Substitutions in a minibinder against ThiS

The starting design was a helical minibinder of 92 residues, modelled against the sulfur carrier protein ThiS from Dermatophilaceae. Its third and fourth helices lay against the target's strands. All structures and effects described here come from computational prediction and assessment of the interface, and none was measured.

Target sequence: MPDPAHDHHLHAAPDEAPVDADPVGAVRVHVNDEPRTVATGTTCRDLVADLTGRAIGDDGRPLEGPGLGSALAVDGEVVPRGAWALTPLTDGARLEFVTAVQGG

Starting binder sequence: MKKISKKEFEELKEKIKKLIQERAKKEGLYDMADFFDKNEEQLDRLASMIVKGWMNGMSYETLYELLKNLFEDAKYDHKKLVDEIVKILENR

Binder L46, M49, L66 and L70 covered a largely nonpolar patch formed by target A71, A73, V78 and V98, while binder F35 rested on target T99 through Q102. Around them, binder R45 formed a salt bridge with target E96, and binder E72 did so with target R61 and R81. Each design below carried substitutions in the binder and was compared with the template, the best design up to that point.

The first design combined L46P, K52M and E72Q. L46 had packed against target V98, K52 had grazed target G76, and E72 had supplemented its salt bridges with a hydrogen bond to the target L68 backbone. The design ranked far lower. P46 left V98, Q72 lost the salt bridges, and binder Q42 lost its hydrogen bond to the target T99 backbone. Proline probably distorted the third helix, though its effect was not isolated.

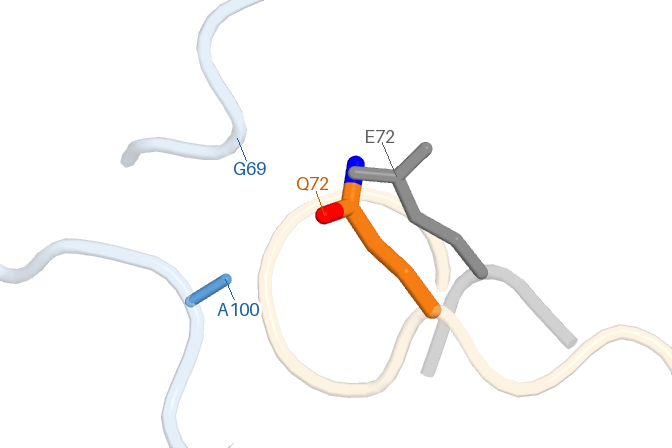
E72Q near target G69 and A100, with the old binder laid onto the new pose, the old side chain gray, the new one orange and target residues blue. Each close-up shows one of several predicted models, with close polar atoms joined by dashes; the text counts only contacts that most of the models share.

F35L, Q42E and M58T changed the residues that covered target T99 through Q102, bonded to the target T99 backbone and touched target V78, respectively. The set was computed to be unfavorable. L35 retained only target A100 and Q102, E42 made no hydrogen bond, and T58 scarcely reached V78. The smaller side chains at 35 and 58 may have left nonpolar surface uncovered.

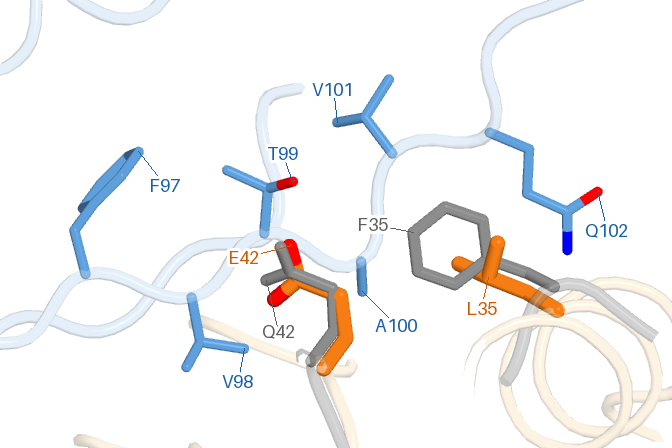
F35L and Q42E beside target F97 through Q102.

Q42E was next combined with N69S and L70V. N69 had leaned on target R81 and bonded to it through the backbone, while L70 had touched target S70 and V98 through A100. This design ranked higher and became the template. Here E42 kept the bond to T99. S69 formed hydrogen bonds with R81 and the target S70 backbone, including a backbone-to-backbone bond, and V70 packed against target A71. Smaller side chains at 69 and 70 may have let the two backbones approach more closely.

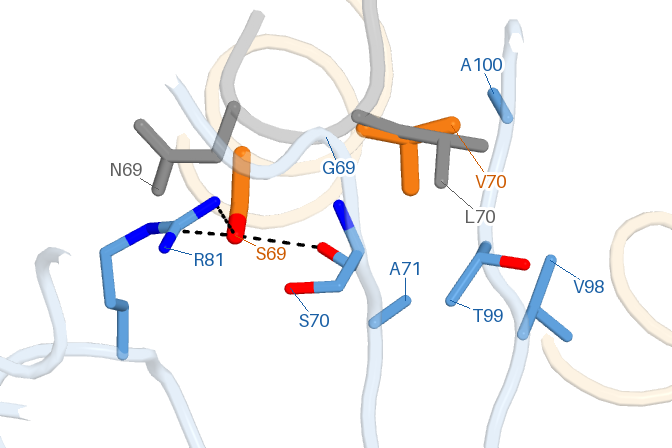
L70V and N69S with target G69 through A71, R81 and V98 through A100.

In the new template, F36 touched target A100, L66 covered target A71 and V78, and R45 contacted target N32, E96 and V98. Introducing F36M, R45E and L66Y was computed to be strongly unfavorable. No reliable binding arrangement was predicted, so the new contacts were unknown. Glutamate would face the like charge of E96, and tyrosine might crowd the nonpolar patch.

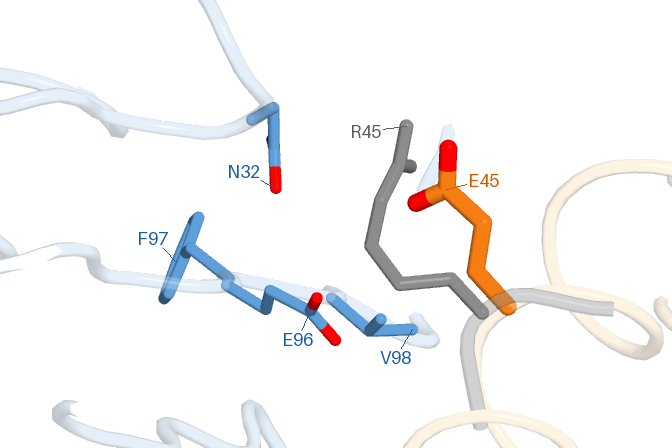
R45E with target N32, E96, F97 and V98.

Another design carried K3I, M49I and E72I. K3 had no lasting target contact, M49 spread over target A71 through A73, V78, E96 and V98, and E72 paired with target R61 and R81. The combination was computed to be favorable and was carried forward as the template. I3 stayed off the interface, I49 touched just target A73 and E96, and I72 settled against target G67 and L68. Binder K52 took over the E96 salt bridge from R45. Compact nonpolar packing may have compensated for the lost arginine pairings, but no single substitution could be credited.

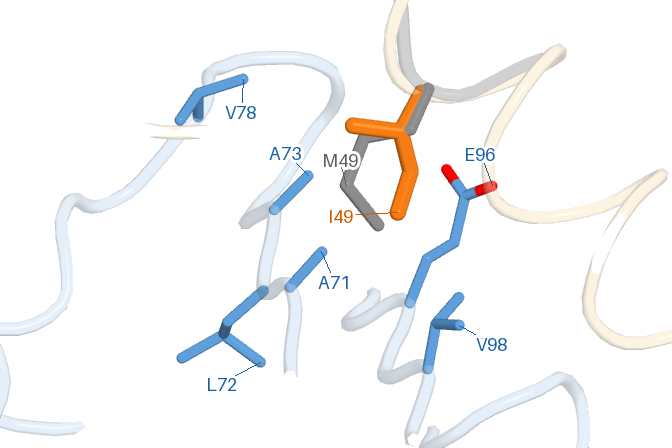
M49I with target A71 through A73, V78, E96 and V98.

E40P, S48D and G53A involved residues with little contact: E40 had no steady partner, S48 brushed target E96 and G53 brushed target G76. The ranking was essentially unchanged, and the template was kept. P40 stayed clear, A53 made only glancing contacts, and binder M58 lost target V78. D48 brought a negative charge near E96 without evident cost, perhaps because it sat at the rim.

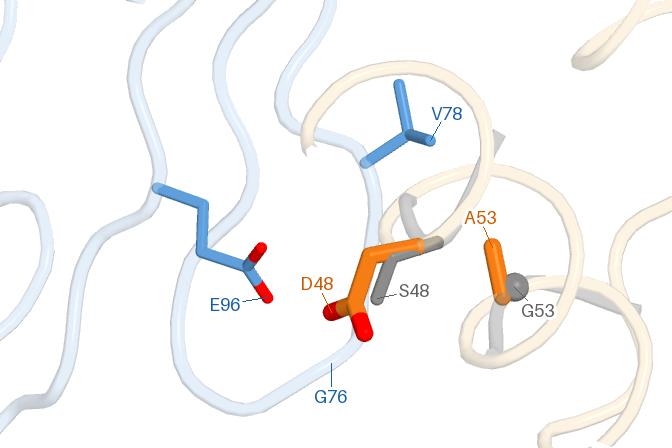
G53A and S48D near target G76, V78 and E96.

D37K, K68E and A74L replaced residues without persistent target contacts. Their computed effect was about neutral. The new side chains also stayed off the target. Binder I72 gained target R61 and R81, and binder D73 formed a salt bridge with R61, but these additions did not earn the design a place as template.

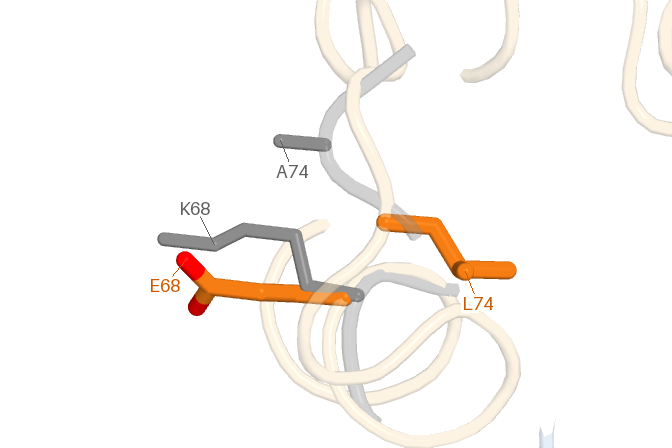
A74L and K68E, with no target residue close enough to draw.

S48D, at the position skirting target E96, returned with K2R and R23Q, both away from the interface. This design ranked about level with the template. D48 again lay near E96, and binder L46 and V70 lost their packing on target V98 and S70, respectively. Position 48 thus appeared to tolerate an acid.

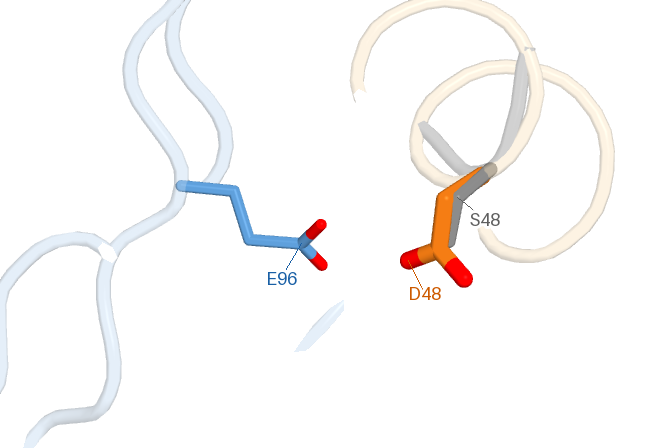
S48D beside target E96.

E42D, K52S and M58F altered the hydrogen bond partner of target T99, the salt bridge partner of target E96 and a residue covering target V78. The result ranked lower. D42 lost the bond, plausibly because aspartate was too short. S52 touched target G76, leaving binder R45 to resume the E96 bridge, and F58 hardly met V78. As with threonine earlier, the replacement at 58 seemed unable to reproduce methionine's flexible reach.

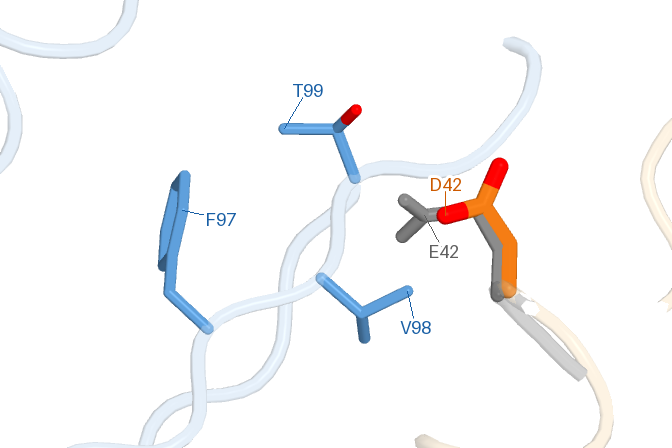
E42D with target F97, V98 and T99.

K2R, L29A and K79E affected positions that had no stable contact with ThiS. The ranking hardly moved. None of the replacements engaged the target, which probably explains the indifference.

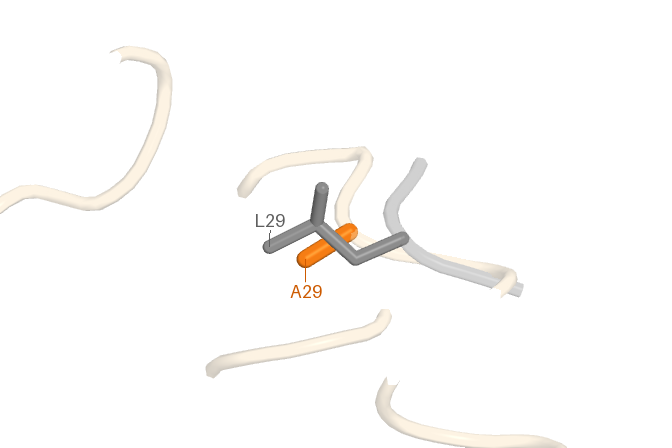
L29A, with no target residue within drawing range.

S5T, E27Y and D31G likewise changed residues outside the contact surface. They were computed to be roughly neutral. The new residues found no steady partners, and binder V70 lost its packing on target S70 with little apparent consequence.

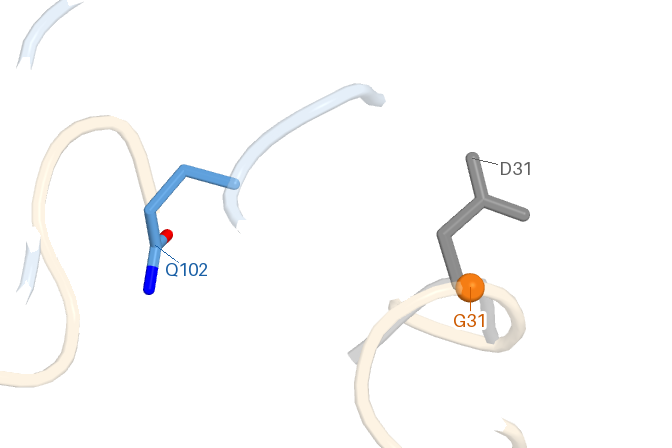
D31G and target Q102.

I49R, K52L and V70L came next. I49 had touched target A73 and E96, K52 had paired with E96, and V70 had packed on target S70 and A71 while bonding backbone to backbone with S70. The design ranked much lower, and its position on the target could not be predicted with confidence. Arginine may have put a charge into the nonpolar patch just as leucine at 52 removed the salt bridge. Leucine at 70 had been accommodated in the starting design, making it a less likely sole cause.

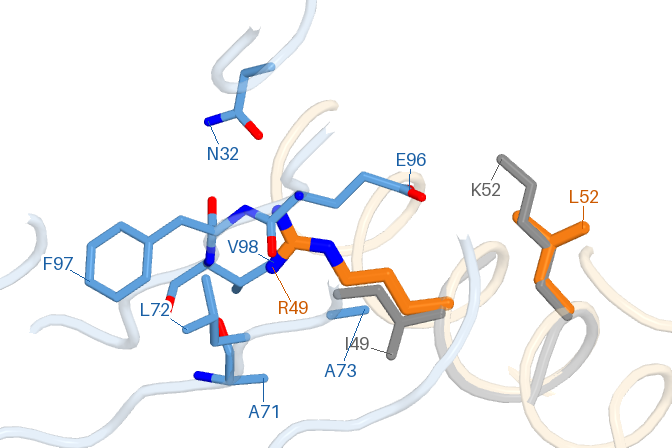
I49R and K52L laid onto the template's pose, with target N32, A71 through A73 and E96 through V98.

E42F, G53L and N56D replaced a residue bonded to the target T99 backbone, a glycine grazing target G76 and an asparagine bonded to the G76 backbone. Together they were computed to be highly unfavorable. The binder shifted, with F42 lying on target V98 through A100, L53 on G76, and D56 out of steady contact. Both hydrogen bonds disappeared. Aspartate lacks asparagine's side-chain donor, and bulk at 42 or 53 may have displaced the helix.

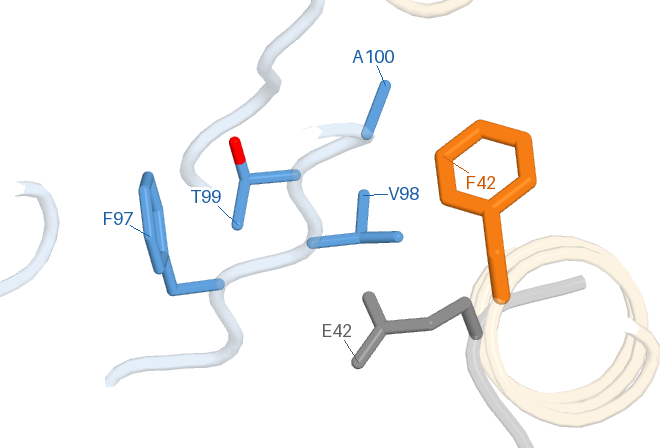
E42F with target F97 through A100.

F35N, R45E and N56M were tried together. F35 had covered target A100 and V101, R45 had bonded to target N32 and packed on E96 and V98, and N56 had bonded to target G76. This variant ranked lower. N35 kept only V101, while M56 traded the hydrogen bond for packing on target G76 and E77. E45 lost N32 and sat near E96, suggesting charge repulsion.

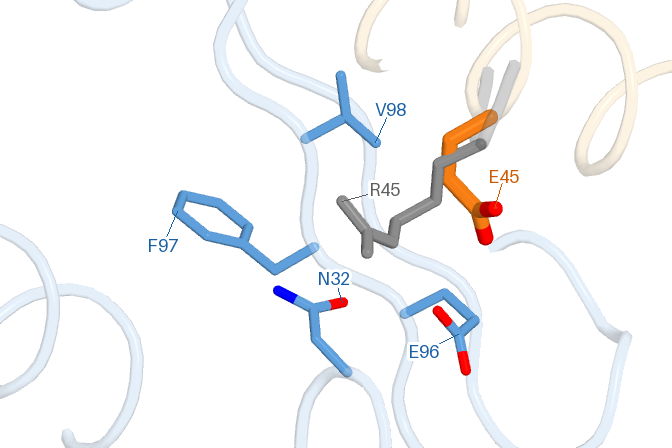
R45E alongside target N32 and E96 through V98.

M32Q, F36W and I49L changed residues that skimmed target Q102, touched target A100 and packed on target A73 and E96, respectively. The computed effect was unfavorable. Q32 had no lasting contact, W36 kept A100, and L49 spread across target A71 through A73 and V78. The E96 salt bridge passed from binder K52 back to R45. The contacts did not clearly explain the decline, although broader contact at 49 was evidently no guarantee of improvement.

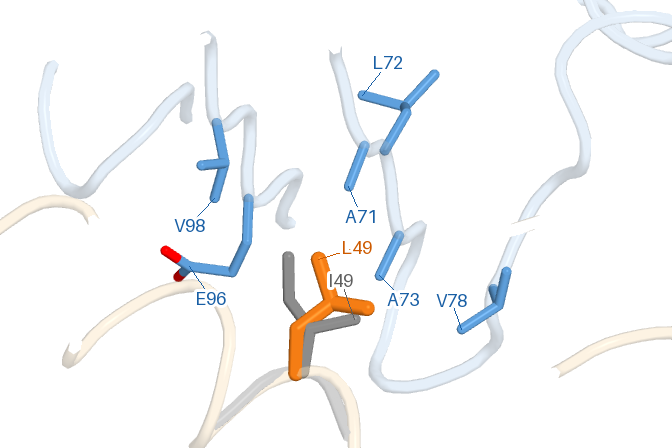
I49L with target A71 through A73, V78, E96 and V98.

R45E, L66R and V70A targeted the arginine beside target N32 and E96, the leucine over target A71 and V78, and the valine against target S70 and A71. The design fell far below the template in rank, and no dependable complex emerged. Likely contributors were an acid facing E96, a charge on the nonpolar patch and reduced packing at 70.

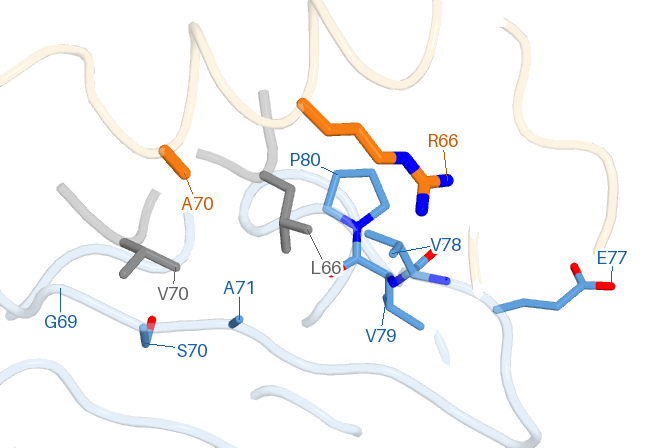
V70A and L66R laid onto the template's pose, with target G69 through A71 and E77 through P80.

F35W, R45E and V70S replaced the ring on target A100 and V101, the arginine near target E96 and the valine on target S70 and A71. This set was computed to be very unfavorable. W35 preserved its predecessor's contacts, but E45 again faced E96. Binder S70 hydrogen-bonded to the target S70 backbone while giving up valine's packing. Binder E42 also lost its bond to target T99, and L46 lost target V98. Repulsion and weaker nonpolar packing probably outweighed a new contact between binder E65 and target P80.

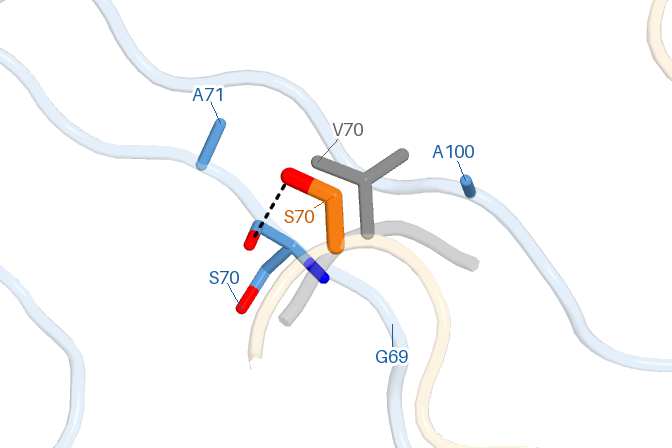
V70S with target G69, S70, A71 and A100.

The best design overall carried K3I, Q42E, M49I, N69S, L70V and E72I. It ranked higher than the start, and its interface was predicted with confidence.

Final binder sequence: MKIISKKEFEELKEKIKKLIQERAKKEGLYDMADFFDKNEEELDRLASIIVKGWMNGMSYETLYELLKSVFIDAKYDHKKLVDEIVKILENR

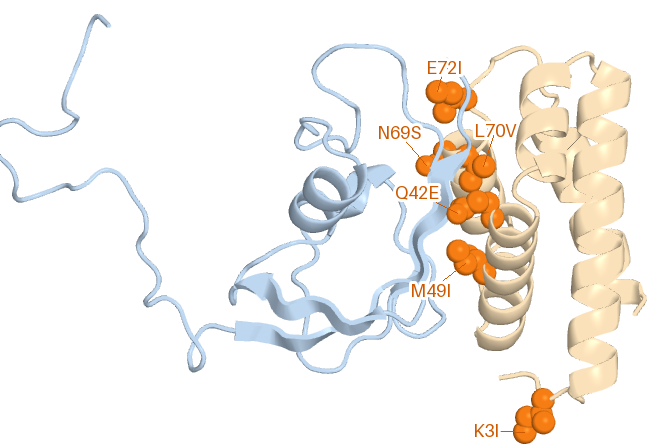
The final complex, with the target pale blue, the binder pale orange and side chains that differ from the start as orange spheres.

The predictions favored a binder that covered target A71, A73, V78 and V98 with aliphatic side chains, supplied by L46, I49, L66 and V70 with help from M58 and T62. Binder F35 and F36 covered the area around target A100, and I72 met the target loop at G67 and L68. Target E96 suited basic neighbors at binder positions 45 and 52. Hydrogen bonds to the target backbone came from glutamate or glutamine at 42, asparagine at 56, and a small serine at 69 together with the backbone of 70.

Every design with glutamate at 45 ranked lower, making it the most consistent warning, whereas an acid at 48 and several changes away from the interface were tolerated. The predictions also argued against proline at 46, arginine at 49 or 66, tyrosine at 66, alanine or serine at 70, and replacements that broke the hydrogen bonds at 42 and 56. Because substitutions always came in groups, these preferences remain inferences about predicted binding.